The target has a single tryptophan, and it lies within the surface the binder covers. A large, flat, mostly nonpolar side chain like this offers a broad face for packing, but it sits among charged neighbors, so a binder has to satisfy both kinds of chemistry at once. The target is a tetratricopeptide repeat protein from Gammaproteobacteria, possibly one domain of a longer chain.

Target sequence: MKIKPDDCEALTYKADAVLEINEPQWAANLCQQALELDPDNGHAFYQLACAYTALQQYEEALSYLSNAIAKSDSYRDEATKDDALKALRTHPSFEEMIKNTLEDL

The binder is a minibinder of 87 residues, and it is the first working design.

Starting binder sequence: SSLSSKKLTPEQRKKLKKYVRKKVKNLGVLSEEEQEKFIAFVIDDEEEDLKEFFLSLKNKLSEEDWAEVKELFDEADKAYVEALKKQ

Co-folded model of the target and the binder:
Amino acid sequence: MKIKPDDCEALTYKADAVLEINEPQWAANLCQQALELDPDNGHAFYQLACAYTALQQYEEALSYLSNAIAKSDSYRDEATKDDALKALRTHPSFEEMIKNTLEDL
Amino acid sequence: SSLSSKKLTPEQRKKLKKYVRKKVKNLGVLSEEEQEKFIAFVIDDEEEDLKEFFLSLKNKLSEEDWAEVKELFDEADKAYVEALKKQ
């Protein structure tokens, strides 16, 4: 069945597709476009984390993942399992970032 | 968040489709069928087989031609978003 998401969701669907074909810079561009339509879109932040992980830009990926978790804590658990973030999980700062996102009051 | 709820008017959509169709035709690397799929994926919010379409083009085209196609997709998506911002 065809679902017609809003334009922000359409951009993030494209980002998913281009990440799967190993085009992470294009995916990052799409997610930035989505954030212009909805600056609070947790999914777009999460997809940016995936794109920047693939680009081996781990500090940027961690920052975007933190933003995604701030929008929805469910991304915290998802990040521990997602194959797209495998390289990020081995980064020295990953565990510290995952622990600290909601403990900083 | 008001921008996330906006949609192109039928007139904006028609103008953007005409612009994109001209650009994708002038690129000279896609068949007519591929050009219409390109437009559908950018303007008409088609998502079925999107990955398969992109992968088929990536595998079929030279690196140079594929880079041009990617740039045009990005340009077209930016134009779509800019049209929404002008409403």

Every structure and every binding outcome described here is computed from models of the two chains together; none has been measured.

On the target, Trp26 has Ile21, Val18 and Leu30 as nonpolar company, with Glu20 and Glu23 close by. Further along the site, Leu11, Ala10, Tyr13 and Leu37 offer more nonpolar surface, while Asp7 and Lys14 bring opposite charges. In the starting model, the binder's Phe54, Trp66, Lys70 and Phe73 all pack on the target's Trp26. The binder's Lys51 forms a salt bridge with the target's Glu20, and its Lys58 and Lys70 both do so with Glu23. At the other end, the binder's Leu3, Val81 and Leu84 pack on the target's Leu37, and its Tyr80 meets Asp7.

The first candidate carries W66V+F73Y, both in the binder's helix 4. Predicted affinity decreases sharply, and the working design is unchanged. Before the mutations, Trp66 packs on the target's Glu23 and Trp26 and hydrogen-bonds to Glu23, while Phe73 packs on Trp26. Afterwards the model gives no reliable placement, so the new contacts cannot be read. One likely factor is that valine is much smaller than tryptophan and has no ring to set against Trp26, though the two mutations are not separated.

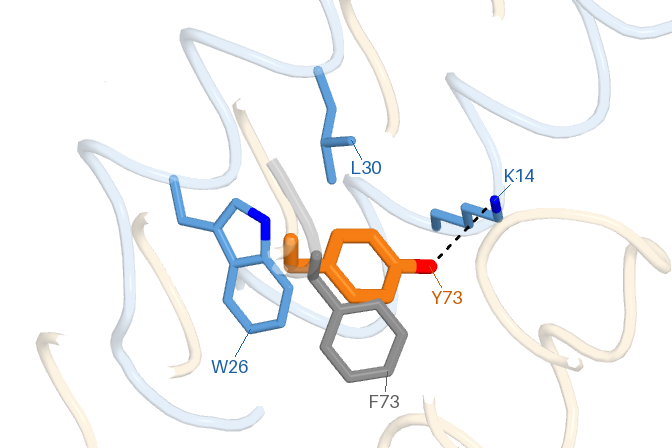
F73Y in the binder, with the old side chain in gray, the new one in orange and the target's Lys14, Trp26 and Leu30 in blue. Throughout, dashed lines are the polar contacts of just the one model drawn; the text goes by what most predictions agree on, which may be fewer bonds.

The next candidate combines K6R, in a loop near the binder's start, with Y80M in helix 4. The predicted effect is positive, and this becomes the working design. Lys6 comes only marginally near the target's Asp7; Arg6 forms salt bridges with Asp6 and Asp38, packs on Asp6 and Cys8, and shares a backbone-to-backbone hydrogen bond with Asp7. Tyr80 gives up its hydrogen bond to Asp7, while Met80 packs on both Asp7 and Leu11. A positive side chain among acids and a nonpolar one against leucine are both plausible contributors, but the pair was modeled only together.

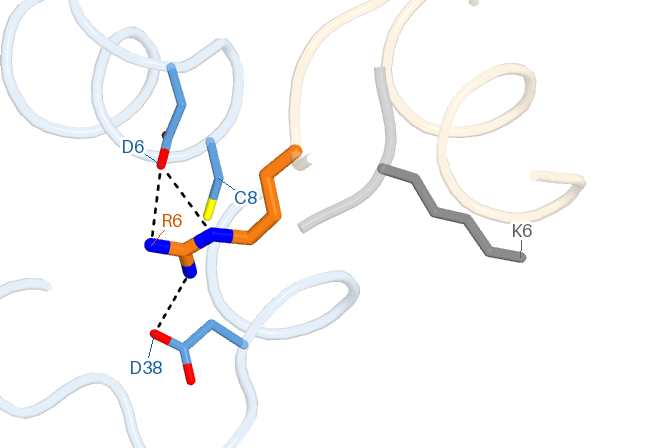
K6R in the binder, beside the target's Asp6, Cys8 and Asp38.

L50K+K58F+L84A comes next, with two mutations in helix 3 and one in helix 4. Predicted affinity falls by a large margin, so the working design stays. Leu50 packs on the target's Lys14 and Ala17, and Lys50 holds no lasting contact. Lys58 loses its salt bridge with Glu23 and its hydrogen bonds to the backbone of Ile21 and Asn22; Phe58 packs on Ile21 instead. Ala84 keeps only a trace of the old packing on Leu37. Placing a positive charge at position 50, close to the target's Lys14, probably hurts, but the share of each mutation is unknown.

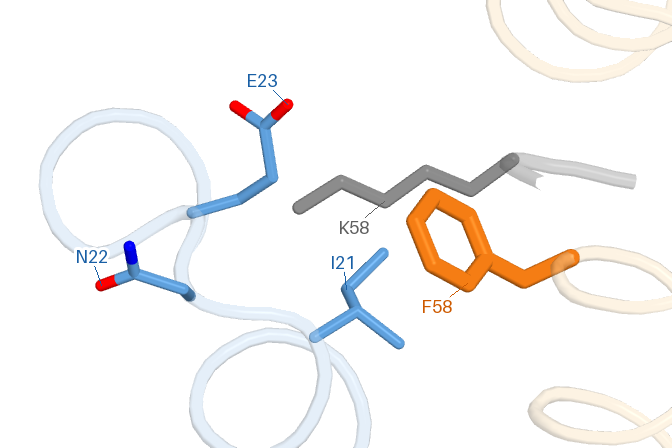
K58F in the binder, beside the target's Ile21, Asn22 and Glu23.

The following candidate has E46N+E82D+L84F. Its predicted effect is negative, and the working design is kept. Glu46, in a loop, forms a salt bridge with the target's Lys2, and Asn46 makes no stable contact. Glu82 sits near Glu36, an acid facing an acid, and the shorter Asp82 no longer reaches that area. Phe84 still packs on Leu37 and adds Asp7. The loss of the charge pair with Lys2 may contribute, since asparagine is neutral; the larger side chain at position 84 brings no visible rescue.

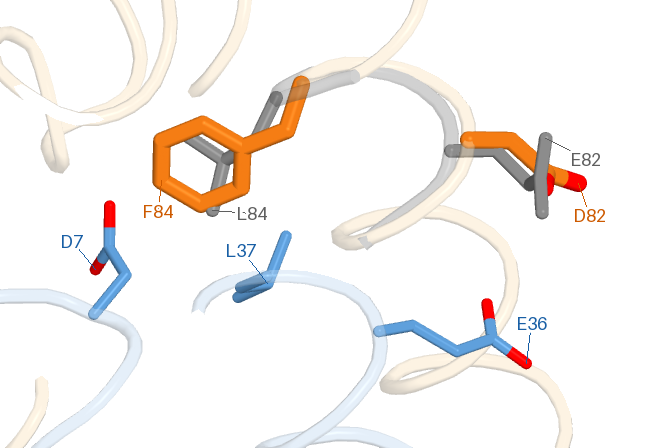
L84F and E82D in the binder, beside the target's Asp7, Glu36 and Leu37.

E47L+W66F+M80E is tried next. Predicted affinity is essentially unchanged, and the working design stays in place. Glu47 packs on the target's Tyr13, and Leu47 extends that packing to Ala10 and Lys14. Phe66 keeps contact with Glu23 but loses Ile21, Trp26 and the hydrogen bond to Glu23. Glu80 gives up the packing of Met80 and places a negative charge near Asp7. The gain at position 47 may offset losses elsewhere, which would hide a useful mutation inside a neutral set.

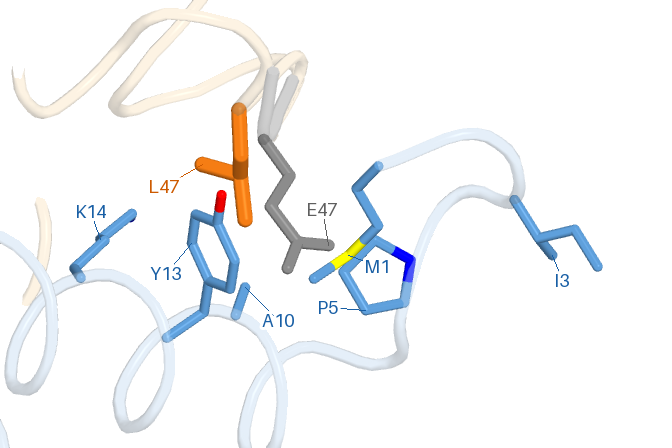
E47L in the binder, beside the target's Met1, Ile3, Pro5, Ala10, Tyr13 and Lys14.

Another candidate, W66L+K78Q+M80F, changes only helix 4. The predicted effect is strongly negative, and the working design does not move. Trp66 packs on the target's Ile21, Glu23 and Trp26, and Leu66 keeps no steady contact with any of them. The backbone hydrogen bond from position 78 to Gln33 also disappears. Phe80, by contrast, holds the same two partners as Met80, Asp7 and Leu11. Losing the aromatic ring at position 66 is a reasonable suspect, because phenylalanine there came with no predicted loss.

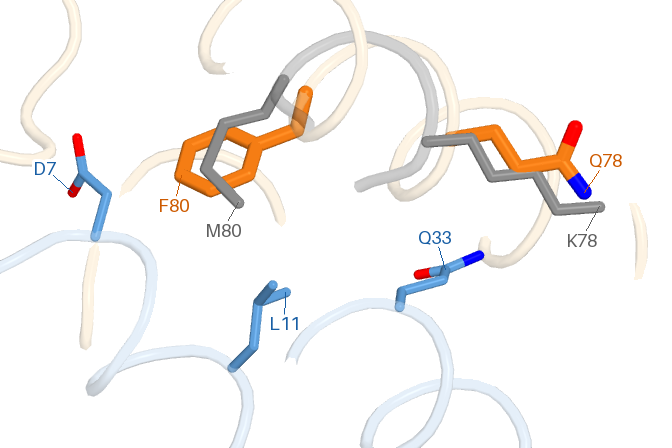
M80F and K78Q in the binder, beside the target's Asp7, Leu11 and Gln33.

With F41N+V81M, predicted affinity decreases, and the working design remains. Position 41, in helix 2, is at most a marginal neighbor of the target's Lys14 both before and after. Val81 packs on Leu37; Met81 does too, and adds Glu36. Neither change in contacts explains the decline. Arg6 also loses its contacts with Asp6 and Asp7, but the same loss accompanied the neutral E47L+W66F+M80E set, so it is weak evidence.

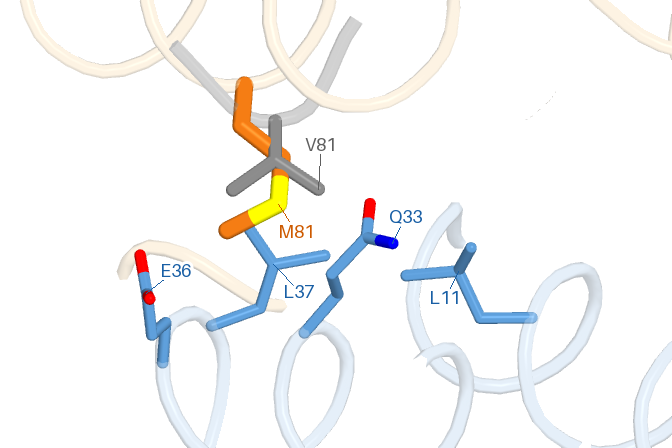
V81M in the binder, beside the target's Leu11, Gln33, Glu36 and Leu37.

M80R+V81I leaves predicted affinity about level, and the working design carries on. Arg80 keeps its packing on the target's Asp7 and gains a salt bridge with it, but loses Leu11 and comes near the positive Lys14. Ile81 retains Leu37 and adds Gln33. Attraction to one charge and repulsion from the other may roughly cancel at position 80.

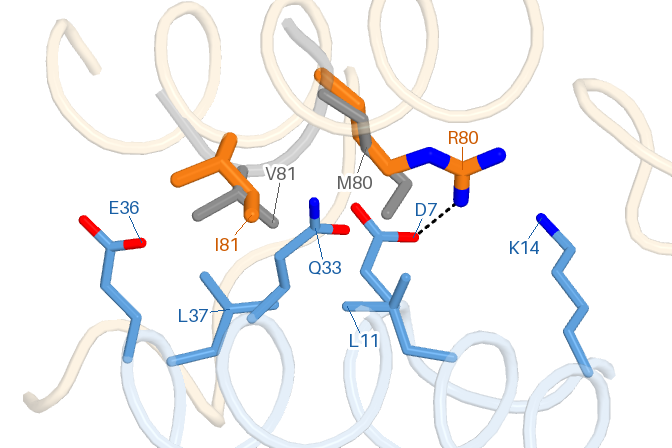
V81I and M80R in the binder, beside the target's Asp7, Leu11, Lys14, Gln33, Glu36 and Leu37.

The next set is L8F+F54D+F73Y. Predicted affinity drops heavily, and the working design is retained. In that design, Leu8 makes a backbone hydrogen bond to the target's Asp7, Phe54 packs on Trp26, and Phe73 packs on Lys14, Trp26 and Leu30. The candidate again has no trustworthy placement, so its contacts stay unknown. F54D probably does harm, as it puts a negative charge where a nonpolar ring faced Trp26, but it does not act alone here.

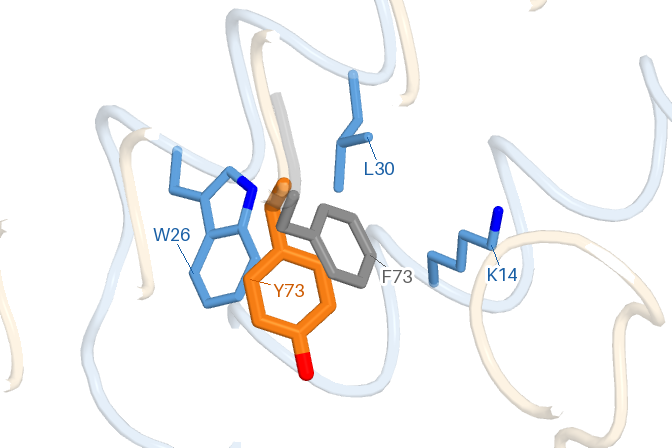
F73Y in the binder, laid onto the earlier design's pose, beside the target's Lys14, Trp26 and Leu30.

E33A+D45N+E47L follows. The predicted effect is positive, and this candidate becomes the working design. Residue 33 touches nothing on the target in either form. Asp45 has a salt bridge with Lys14 but also lies near the like-charged Asp7; Asn45 gives up the salt bridge and hydrogen-bonds to Asp7 and to the backbone of Pro5. Leu47 packs on Pro5, Ala10, Tyr13 and Lys14, where Glu47 reached only Tyr13. A neutral side chain beside Asp7 and a nonpolar one in this pocket both look suitable, though the credit cannot be divided. Arg6 loses its contacts with Asp6 and Asp7 here, so they are evidently not essential to a good prediction.

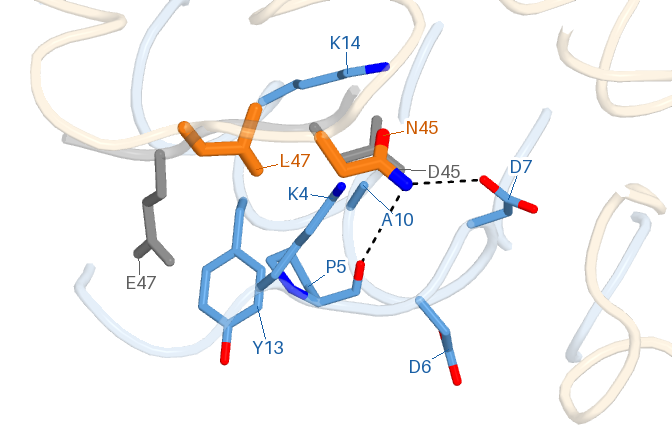
D45N and E47L in the binder, beside the target's Lys4, Pro5, Asp6, Asp7, Ala10, Tyr13 and Lys14.

N45Y+L50M is built on that design. Predicted affinity holds steady, and the working design is not replaced. Tyr45 keeps a hydrogen bond to the target's Asp7 and packs more widely, on Pro5, Asp6, Asp7, Ala10 and Lys14, but loses the bond to Pro5's backbone. Met50 still packs on Lys14 and no longer on Ala17. Since methionine is also nonpolar, position 50 may accept it, with gains and losses balancing overall.

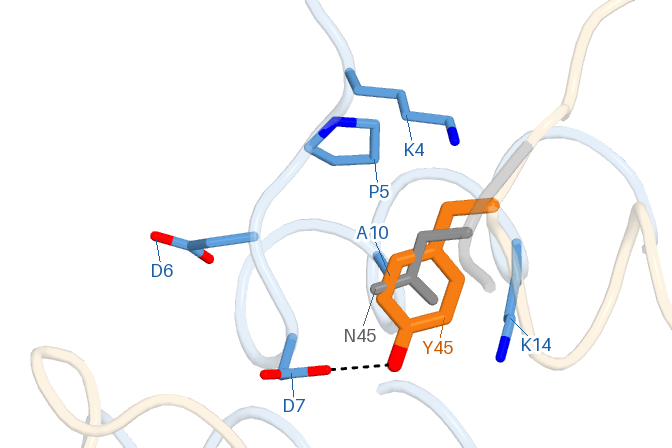
N45Y in the binder, beside the target's Lys4, Pro5, Asp6, Asp7, Ala10 and Lys14.

M80F+L84M returns to helix 4. The predicted effect is negative, and the working design stands. Phe80 packs on the target's Asp7 but not on Leu11, which Met80 had reached. Met84 keeps Leu37 and adds Asp7. This is close to an even exchange, and the contacts do not clearly account for the decline.

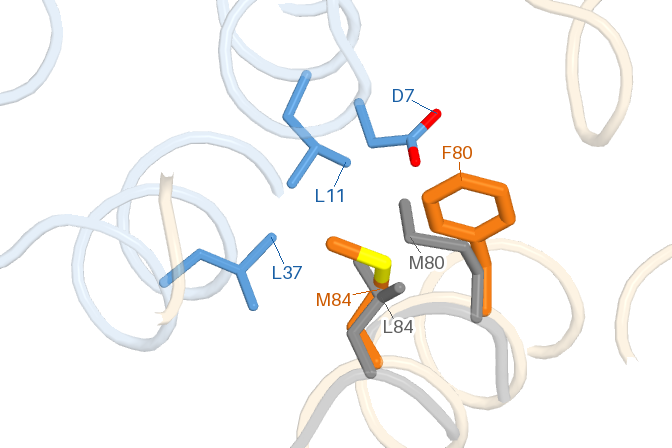
L84M and M80F in the binder, beside the target's Asp7, Leu11 and Leu37.

V42L+D44Y+A76G comes next, and predicted affinity increases. The working design now carries all three mutations. The contacts do not reveal why. Val42 and Asp44, in helix 2, each make a backbone hydrogen bond, to the target's Lys14 and Lys4 respectively; Leu42 and Tyr44 make only faint contact with those lysines. Position 76 has no steady partner before or after. Nearby, Asp77 now packs on Leu30 and Lys78 on Gln33, but neither gain can be assigned to a particular mutation.

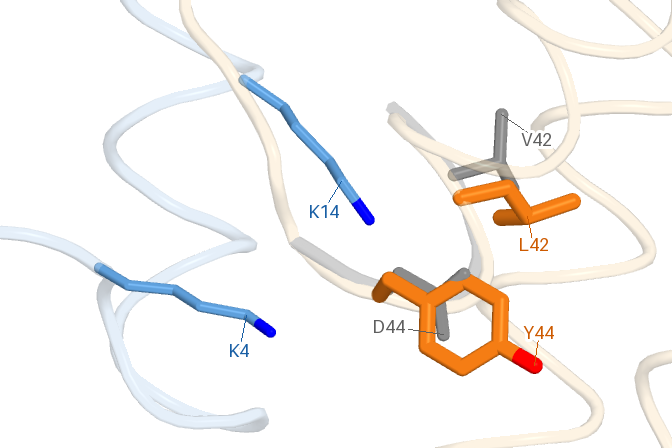
V42L and D44Y in the binder, beside the target's Lys4 and Lys14.

L50Q+K51N+F73N places three neutral polar side chains on helices 3 and 4. Predicted affinity falls steeply, and the working design is untouched. Gln50 keeps the target's Lys14 but loses Ala17. Asn51 hydrogen-bonds to Glu20 in place of a salt bridge, and trades packing on Glu20 and Ile21 for Ala17. Asn73 still packs on Lys14 and Trp26 and even adds a hydrogen bond to Lys14. Polar replacements at two nonpolar packing positions, 50 and 73, are a likely cost, and an extra hydrogen bond does not make up for it.

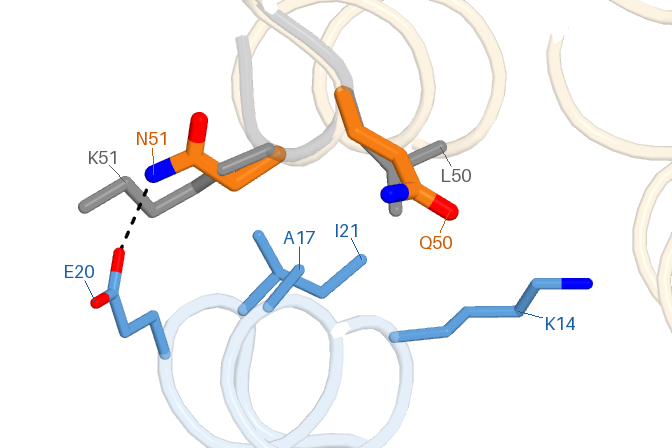
K51N and L50Q in the binder, beside the target's Lys14, Ala17, Glu20 and Ile21.

For L47V+M80Q, the predicted effect is negative, so the working design persists. The whole binder shifts on the target. Leu47 had packed on Pro5, Ala10, Tyr13 and Lys14, and Val47 reaches none of them. Gln80 drops Leu11 and only grazes Asp7. Valine is shorter than leucine, which may leave it unable to fill the same space, but the shift and the second mutation blur the cause.

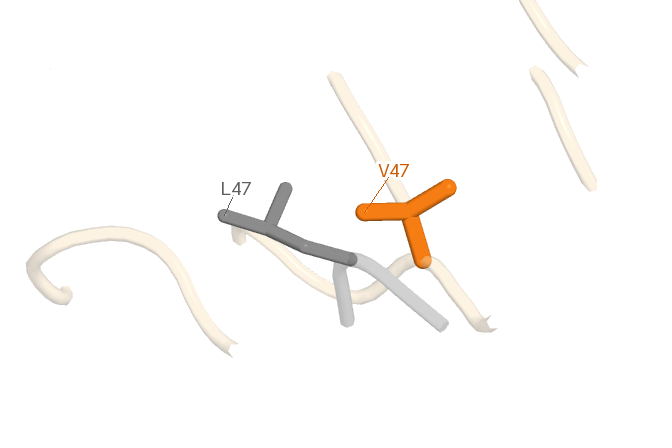
L47V, with the old binder laid onto the new pose; no target residue is close enough to be drawn.

R13H+K70M+F73E also lowers predicted affinity, and the working design is kept. Arg13, in helix 1, has a salt bridge with the target's Asp7, and His13 has no steady contact. Met70 still packs on Trp26 but loses both the packing and the salt bridge with Glu23. Glu73 gains a salt bridge with Lys14 while losing Trp26. The loss of two favorable charge pairs, at positions 13 and 70, may outweigh the one gained.

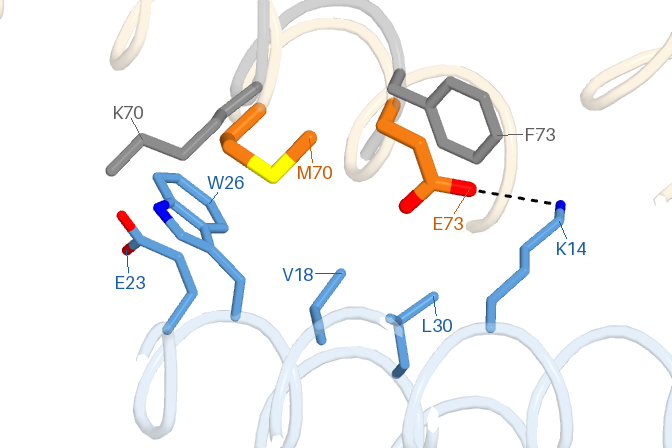
K70M and F73E in the binder, beside the target's Lys14, Val18, Glu23, Trp26 and Leu30.

The overall best is therefore the design that took up V42L+D44Y+A76G on top of K6R+Y80M and E33A+D45N+E47L. Its predicted affinity is far above that of the starting binder, and its modeled interface is confident.

Final binder sequence: SSLSSRKLTPEQRKKLKKYVRKKVKNLGVLSEAEQEKFIAFLIYNELEDLKEFFLSLKNKLSEEDWAEVKELFDEGDKAMVEALKKQ

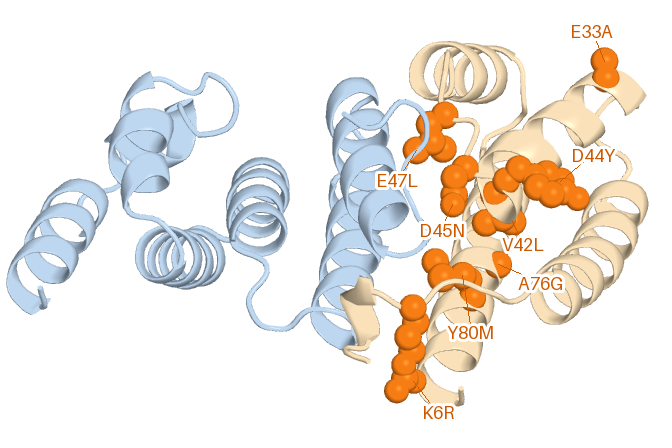
The whole final complex, with the target in pale blue, the binder in pale orange and the side chains that differ from the start as orange spheres.

What this target wants from a binder, as far as the predictions go, is a nonpolar core edged with well-matched charge. Around the target's Trp26, they favor aromatic side chains at binder positions 54, 66 and 73. Phenylalanine at 66 was tolerated in a neutral set, whereas valine and leucine there came with large losses. Every change at 73, to tyrosine, asparagine or glutamate, came in a losing set, though never alone.

Near the target's Lys14 and Ala17, position 50 appears to need a nonpolar side chain: methionine was tolerated, while lysine and glutamine appeared in heavily losing sets. Position 47 suits leucine, which packs against Pro5, Ala10 and Tyr13; valine lost that contact. At 45, a neutral side chain able to hydrogen-bond to Asp7 looks suitable, with asparagine in a gaining set and tyrosine in a neutral one.

At position 80, methionine is the best-supported choice. Glutamate and arginine came in neutral sets, phenylalanine and glutamine only in losing ones. Leucine at 84 and valine or isoleucine at 81 suit the target's Leu37, though the losses at these positions are confounded by other mutations.

For the target's acids, the predictions favor keeping positive side chains: Lys51 for Glu20, Lys58 and Lys70 for Glu23, and Arg13 for Asp7. Each was replaced only in a losing set, so the support is consistent but not isolated. The things to avoid are polar or charged replacements at the nonpolar packing positions, small aliphatic side chains at 66, and the assumption that a new hydrogen bond or salt bridge will pay for lost packing on Trp26.